The target is a carboxymuconolactone decarboxylase-like domain-containing protein from Tsukamurella.

Target sequence: MTPRVTPGGLRQLGPINYAIARIGAKAIRADDMHLFSTLGRTKRLFVGWLGYSGMLMPFGALKRSESETVIVRVAYLRGSDYELGHHRRIGARAGLTEAQFERIFDGSGWDERSAALLDVVTELVDEKAVTDESWARLAAFYDERRLVEIVMLATNYDGLATAIDVLGIQPEKP

Starting minibinder sequence: MTSPDLFRAVLHEPDRTYRELGIDPGEVTDRQRRKFWAYGTLVIRMFAELTDEESAELIRELRRAQ

Computed backbone of the complex, before any changes:
Amino acid sequence: MTPRVTPGGLRQLGPINYAIARIGAKAIRADDMHLFSTLGRTKRLFVGWLGYSGMLMPFGALKRSESETVIVRVAYLRGSDYELGHHRRIGARAGLTEAQFERIFDGSGWDERSAALLDVVTELVDEKAVTDESWARLAAFYDERRLVEIVMLATNYDGLATAIDVLGIQPEKP
Amino acid sequence: MTSPDLFRAVLHEPDRTYRELGIDPGEVTDRQRRKFWAYGTLVIRMFAELTDEESAELIRELRRAQ
């Protein structure tokens, strides 16, 4: 499938976004990182978006395994092969086991905290709203800072899944 | 090259890193260097396969270099 917007090269991205995209490609062991070489066409906007996303993970308050749980659940619910392809590997390195991935995919979780987290993410993606009951369950495990970050992280990746789909951003070839 | 090695190359050897990416270091402004340094190291931490211990060590290295 061809993308609606082609990945850019040096001319389209400019030297900084190009360098960032090429470092990203090396980090994922690919010849290109299509997300970056597409969004990088927006010049300074891409840099702003990248800074925001970086503050959610890894510079956010959540542990990497927690942020990856949220991201993988969103990607699964959205059917985003692009996001799943990257975040399944990142999550595994952050300590998520294959058994835990199966619990993320079926939405059940492996303990009360993960179940509460997955319930809130599921409602957010499916309903664009969260019930008071699900919120209260999650709030038993997380302070207000982390609760806000969970919502911001989930909505960021839900919206990104839409953008990836609309732009037709293709997985990188192995 | 390991992901920690890539991070350290961006952190400590940016001109070599530019050349390997096909960018002439002589055409990169000081402002662009700071952006690449900041966002290049960030991108690696966001997307590379790093353990929590590796990630924490690289952050300490970044802070020492600032």
């Amino acid at each position: 499938m061809t993308p609606r917007v082609t990945p850019g090269g040096l001319r389209q991205l400019g030297p900084i976004n190009y360098a960032i995209a090429r470092i990203g490609a090396k980090a994922i062991r690919a010849d290109d990182m299509h997300l970056f070489s597409t969004l990088g066409r927006t010049k300074r906007l891409f840099v702003g978006w990248l800074g925001y996303s970086g503050m959610l993970m890894p510079f956010g308050a959540l542990k990497r395994s927690e942020s990856e749980t949220v991201i993988v659940r969103v990607a699964y619910l959205r059917g985003s092969d692009y996001e799943l392809g990257h975040h399944r590997r990142i999550g595994a390195r952050a300590g998520l086991t294959e058994a835990q991935f199966e619990r993320i995919f079926d939405g059940s979780g492996w303990d009360e905290r993960s179940a509460a987290l997955l319930d809130v993410v599921t409602e957010l993606v499916d309903e664009k709203a969260v019930t008071d009951e699900s919120w209260a369950r999650l709030a038993a495990f997380y302070d207000e800072r982390r609760l806000v970050e969970i919502v911001m992280l989930a909505t960021n990746y839900d919206g990104l899944a839409t953008a990836i789909d609309v732009l037709g951003i293709q997985p990188e070839k192995p | 090259m390991t992901s920690p090695d890539l991070f350290r190359a961006v952190l400590h050897e940016p001109d070599r890193t530019y050349r390997e990416l096909g960018i002439d270091p002589g055409e990169v402004t000081d402002r662009q260097r700071r952006k690449f340094w900041a966002y290049g190291t960030l991108v690696i931490r966001m997307f590379a396969e790093l353990t929590d211990e590796e990630s924490a060590e690289l952050i300490r290295e970044l802070r020492r270099a600032q």

All structures and effects on binding described here are computed predictions, not laboratory measurements.

Trial 1 makes the replacement V43T in binder helix 3, and predicted affinity is greatly improved. Valine contacts target I23, F36 and L50; threonine, similar in shape but bearing a hydroxyl, keeps only I23 and F36. A backbone hydrogen bond between binder R45 and target R64 also disappears. These losses do not explain the gain. The variant becomes the reference, the best design so far, from which subsequent variants are made and against which they are judged.

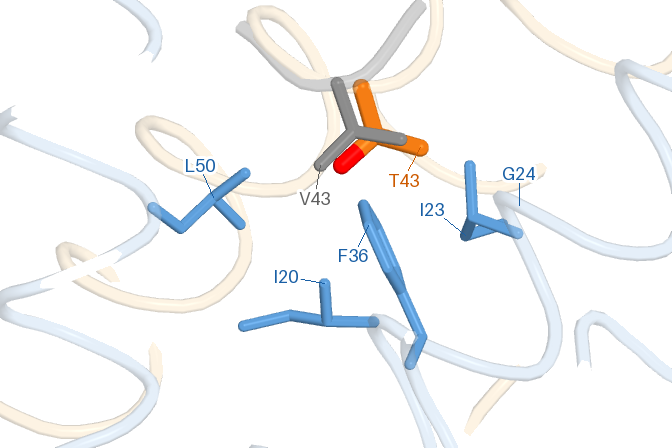
V43T, with the old side chain in gray, the new one in orange, and target I23, F36 and L50 in blue. These views use one predicted model apiece and draw its polar contacts as dashes; the discussion ignores those that don't recur across predictions.

As a result of F47M in trial 2, modelled affinity decreases. The helix 3 phenylalanine lies against target I28, M33, F36 and I90. Methionine retains I28 and M33 and reaches H86, but leaves F36 and I90. A flexible chain may fit this hydrophobic patch less well than a rigid ring. F47 stays.

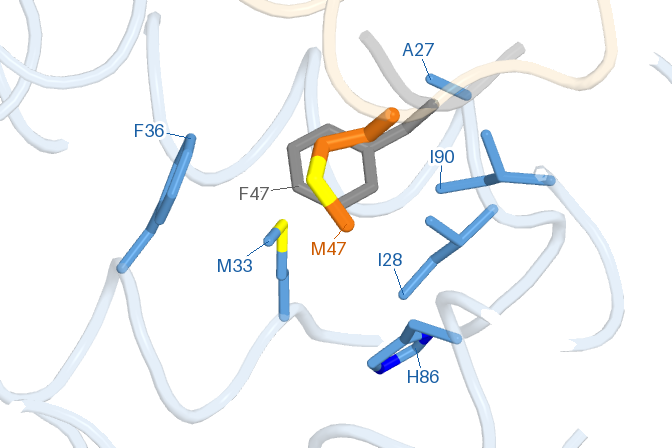
F47M beside target I28, M33, F36, H86 and I90.

Carrying F36W in binder helix 3, the predicted complex in trial 3 appears far less stable than the reference. Phenylalanine rests on target A19 and I23, whereas the tryptophan variant cannot be placed reliably. The larger ring plausibly lacks room against this target helix, and the replacement is dropped.

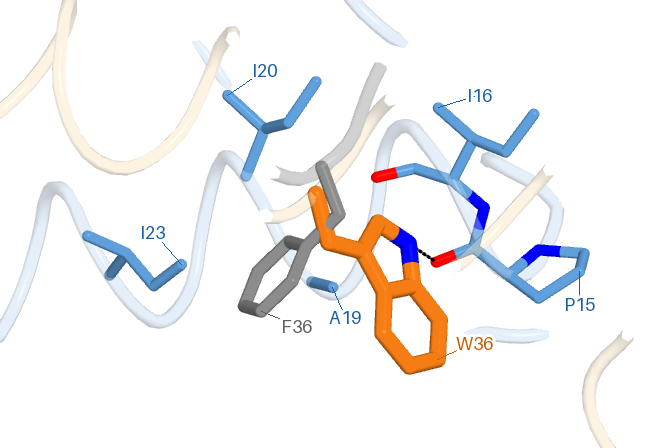
F36W beside target I16, A19, I20 and I23.

F47V, in trial 4, appears to have little effect on predicted binding. Valine keeps target I28 and M33 and gives up F36 and I90, while binder L21 gains target I23 and K26. Methionine loses the same contacts at position 47, so their loss alone is unlikely to explain trial 2. The reference is unchanged.

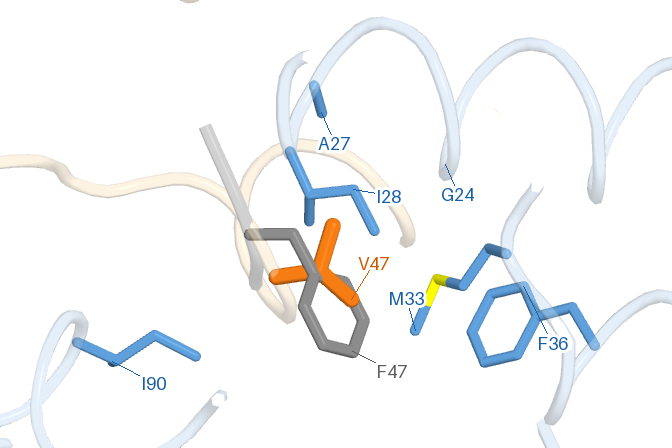
F47V beside target I28, M33, F36 and I90.

In trial 5, L21D in helix 2 is predicted to be detrimental to binding. Leucine lies along target Y18, A19 and R22; aspartate instead forms a salt bridge with target R11. Binder L6 and V10 also lose target A27 and I23, respectively. The new charge pair apparently fails to compensate for the lost nonpolar packing, and L21 is retained.

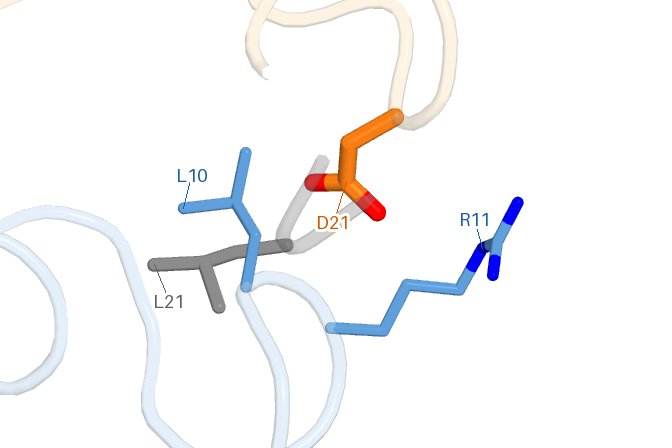
L21D near target L10 and R11, with the old binder superimposed on the new pose.

Carrying Y39W in trial 6, the binder is expected to attach much less firmly. The helix 3 tyrosine sits among target I20, V47 and L50, but tryptophan yields no dependable binding geometry. This hydrophobic site may accommodate a single ring more readily than a fused pair. Y39 stays.

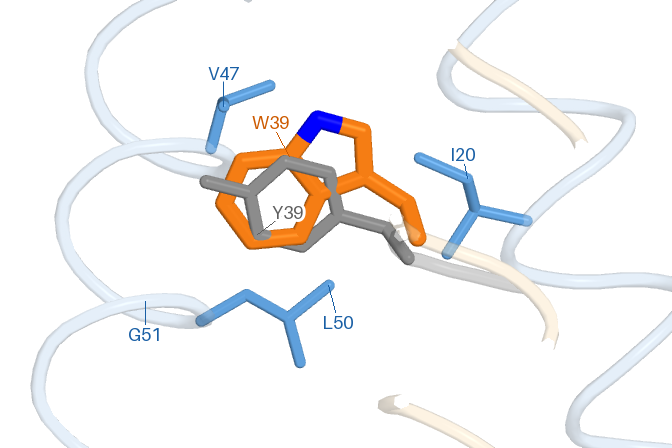
Y39W beside target I20, V47, L50 and G51.

Computed affinity after the binder replacement L50W, in trial 7, is sharply reduced. Leucine, in the loop after helix 3, has a backbone hydrogen bond with target R93, which tryptophan merely grazes. Binder T43 also loses target I23, and binder K35 approaches the like-charged target R44. The bulky ring may displace the loop and disturb the wider interface; it is not kept.

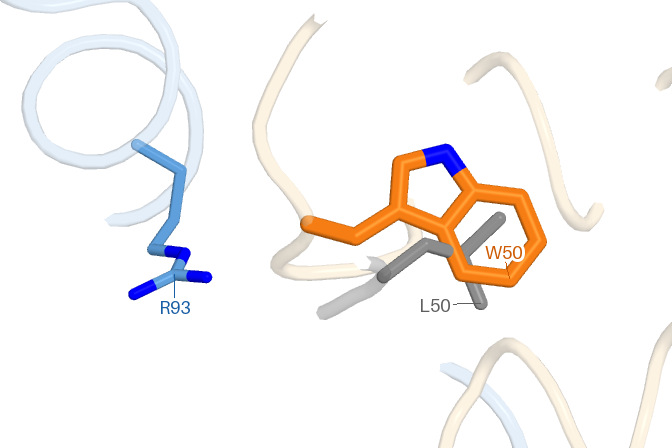
Binder L50W beside target R93.

With R45H in helix 3, predicted affinity roughly holds in trial 8. Both side chains contact target P58 and F59, and histidine removes a positive charge from the vicinity of target R64. Any relief may be offset elsewhere, since the backbone hydrogen bond between binder L50 and target R93 is lost. The reference stands.

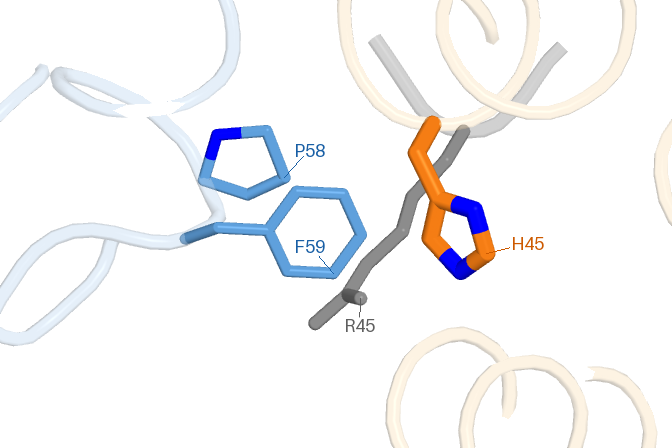
R45H beside target P58 and F59.

With I44M in trial 9, the modelled complex appears much less stable than the reference. The helix 3 isoleucine contacts target I23, while the methionine variant has no trustworthy pose. A longer, unbranched side chain may be hard to fit where these helices meet. I44 is retained.

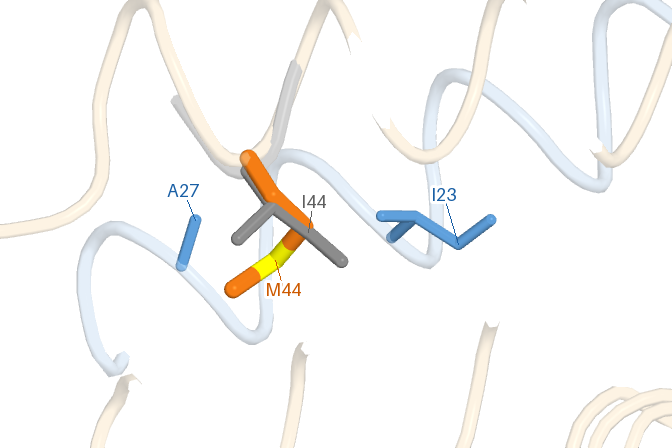
I44M beside target I23 and A27.

G40V, in trial 10, appears to impair predicted binding severely. This helix 3 glycine only brushes target I20 and I23, yet with valine the binder cannot be positioned with confidence. The absence of a side chain probably lets the helices approach closely, so G40 matters despite its sparse contacts. It stays.

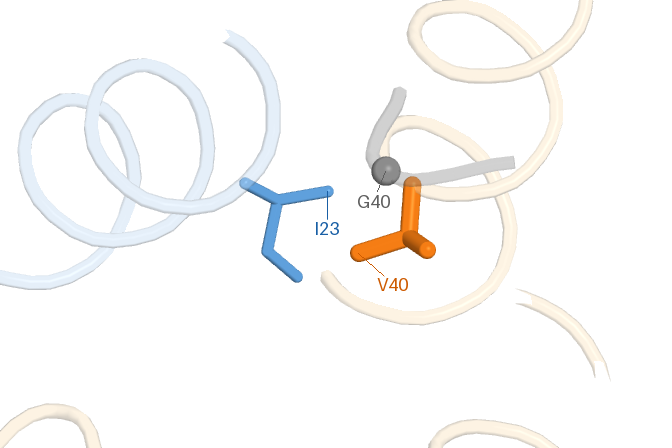
G40V beside target I23.

In trial 11, Y18L in helix 2 is predicted to be strongly beneficial for binding. Tyrosine has no consistent target contact, and leucine only skims target A19. Nearby, binder L21 gains target I23 and K26, while binder R45 regains its backbone hydrogen bond with target R64. Binder L6 and L50 lose their links to target A27 and R93, respectively. The benefit may be indirect, through better seating of helix 2. This variant, with V43T and Y18L, becomes the reference.

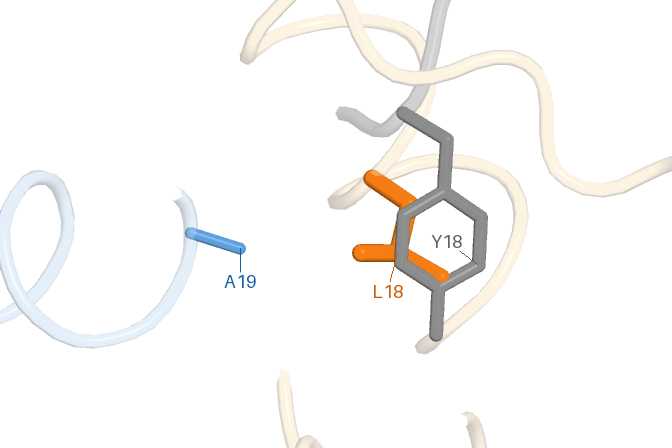
Binder Y18L beside target A19.

Carrying I44V in trial 12, the binder is expected to attach about as firmly as the reference. Isoleucine's packing against target I23 gives way to light contact with I23 and A27, and binder L6 recovers target A27. Together with trial 9, this suggests that the position tolerates a shorter branched residue better than a longer chain. I44V is not carried forward.

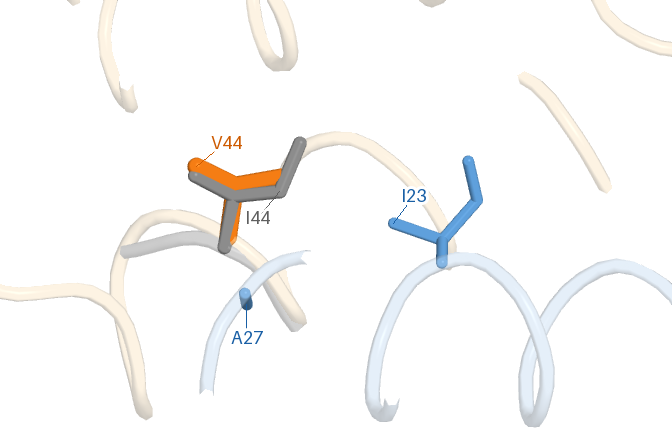
I44V beside target I23 and A27.

Predicted affinity after F47Y, in trial 13, is essentially unchanged. In the current reference, phenylalanine contacts target M33 and F36, and tyrosine does the same. The added hydroxyl seems to be accommodated without contributing, so F47 remains.

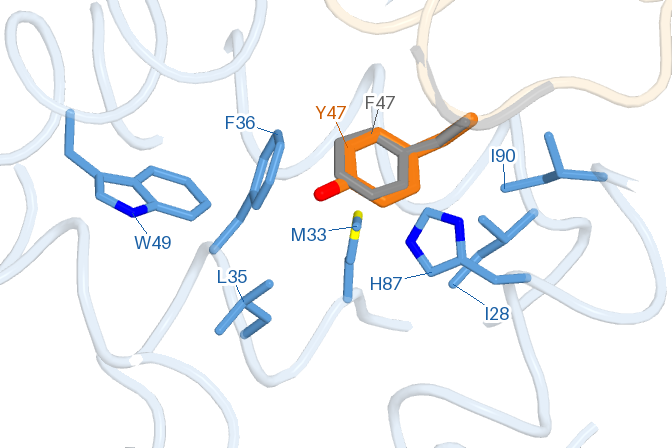
F47Y beside target I28, M33, F36, H87 and I90.

As a result of Q32L in trial 14, computed affinity falls steeply. Glutamine, early in helix 3, lies against target I16; the leucine variant gives no reliable complex. Leucine might seem a natural partner for isoleucine, and the contacts do not explain the loss, although a polar group may be needed at this edge of the interface. Q32 stays.

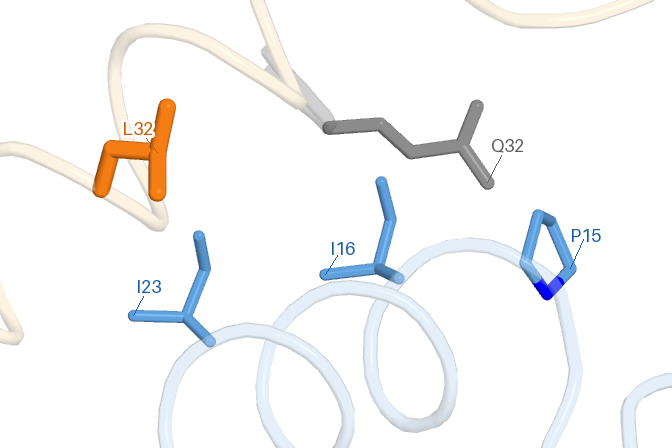
Q32L near target P15, I16 and I23, with the variant superimposed on the earlier design's pose.

Carrying R45L, the predicted complex in trial 15 appears more stable than the reference. Leucine preserves the contacts with target P58 and F59. Backbone hydrogen bonds with target R64 are lost at binder positions 45 and 46 and gained at L50. Binder F36 also reaches target I16, and binder E49 forms a salt bridge with target R29. Because histidine brings no gain in trial 8, leucine's fit to this nonpolar loop may matter more than charge removal alone. R45L joins the reference.

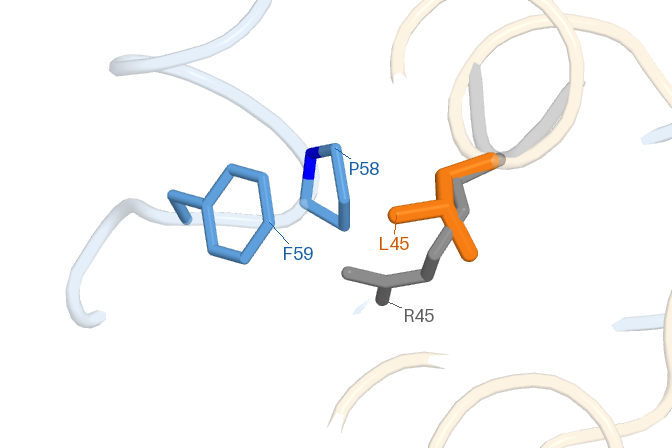
R45L beside target P58 and F59.

Trial 16 applies F47Y to the new reference, where it appears to have no appreciable effect on modelled binding. Either ring again contacts target M33 and F36. Binder T51 gains a contact with target R93 without evident benefit, and the replacement is not adopted.

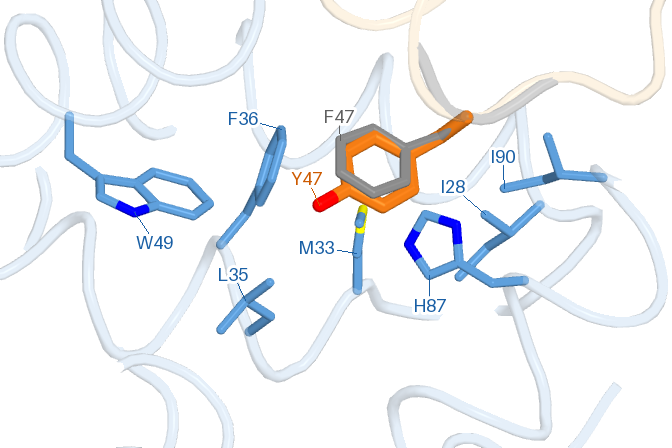
F47Y beside target M33, L35, F36, W49 and H87.

In trial 17, D52R in helix 4 is predicted to be roughly neutral for binding. Reversing the charge exchanges a salt bridge with target R64 for a hydrogen bond to the backbone of target A94. Backbone bonds with R64 shift from binder L50 and T51 to L45 and M46, and binder E54 loses its salt bridge with target R93. Gains and losses may cancel. D52 remains.

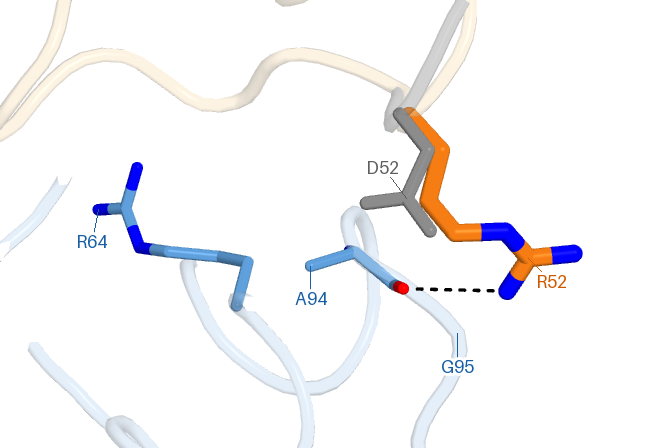
D52R beside target R64, A94 and G95.

With T51D in trial 18, the binder is expected to attach with about equal firmness. This loop position keeps its backbone hydrogen bond with target R64, and aspartate adds a salt bridge with target R93. Surface charge pairs often yield little because water competes for them, which may apply here. T51 is retained.

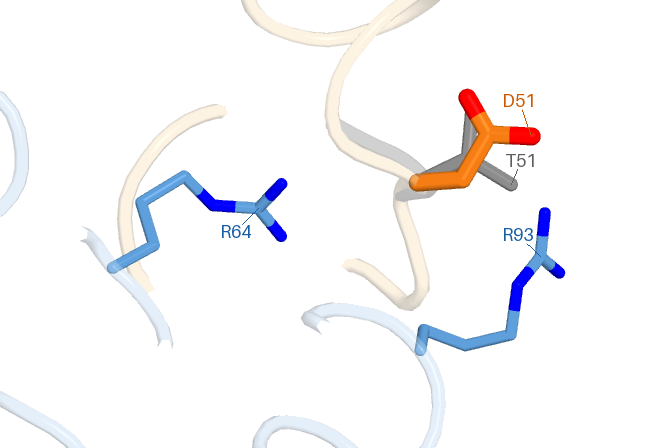
T51D beside target R64 and R93.

Modelled affinity after L21A, in trial 19, is about the same. Alanine keeps target A19 and R22 but no longer reaches target I23 and K26. Set beside L21D, this suggests that nonpolar character matters more than size at this position. The reference is unchanged.

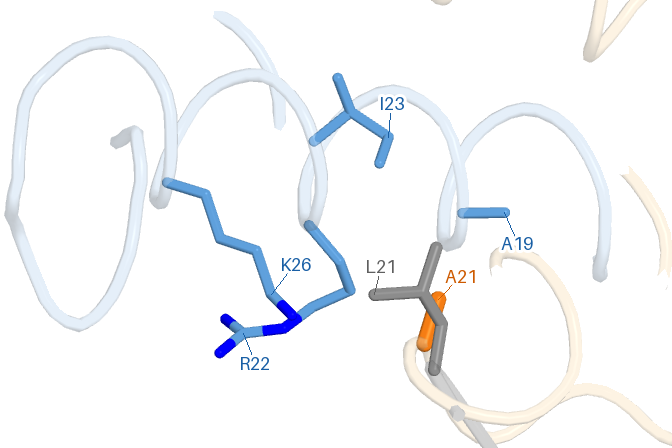
L21A beside target A19, R22, I23 and K26.

The best design overall carries V43T, Y18L and R45L. It is predicted to bind far better than the starting design, with a confidently modelled interface.

Final sequence: MTSPDLFRAVLHEPDRTLRELGIDPGEVTDRQRRKFWAYGTLTILMFAELTDEESAELIRELRRAQ

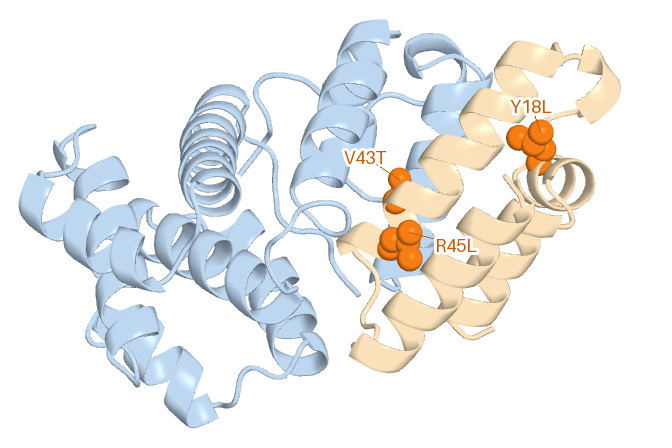
The final complex, with the target in pale blue, the binder in pale orange and side chains that differ from the start as orange spheres.

The predictions favor a binder that lays helix 3 closely along the target's hydrophobic surface. Binder F36 and Y39 supply single aromatic rings, the former against target I16, A19 and I23 and the latter against target I20, V47 and L50. Around target I23, the preferred binder residues are glycine at 40, threonine over valine at 43, and isoleucine or valine at 44. Leucine at 45 suits target P58 and F59, and glutamine is preferred to leucine at 32. Binder position 47, facing target M33, accepts phenylalanine, tyrosine or valine. Binder L42 and M46 also contribute packing, although no trial varies them.

In helix 2, the predictions favor leucine over tyrosine at 18 and a nonpolar residue at 21. Acidic binder residues at 49, 52 and 54 pair with target arginines, but adding a pair at 51 or reversing the charge at 52 changes little. The binder replacements to avoid, on these predictions, are tryptophan at 36, 39 or 50, valine at 40, methionine at 44 or 47, leucine at 32 and aspartate at 21.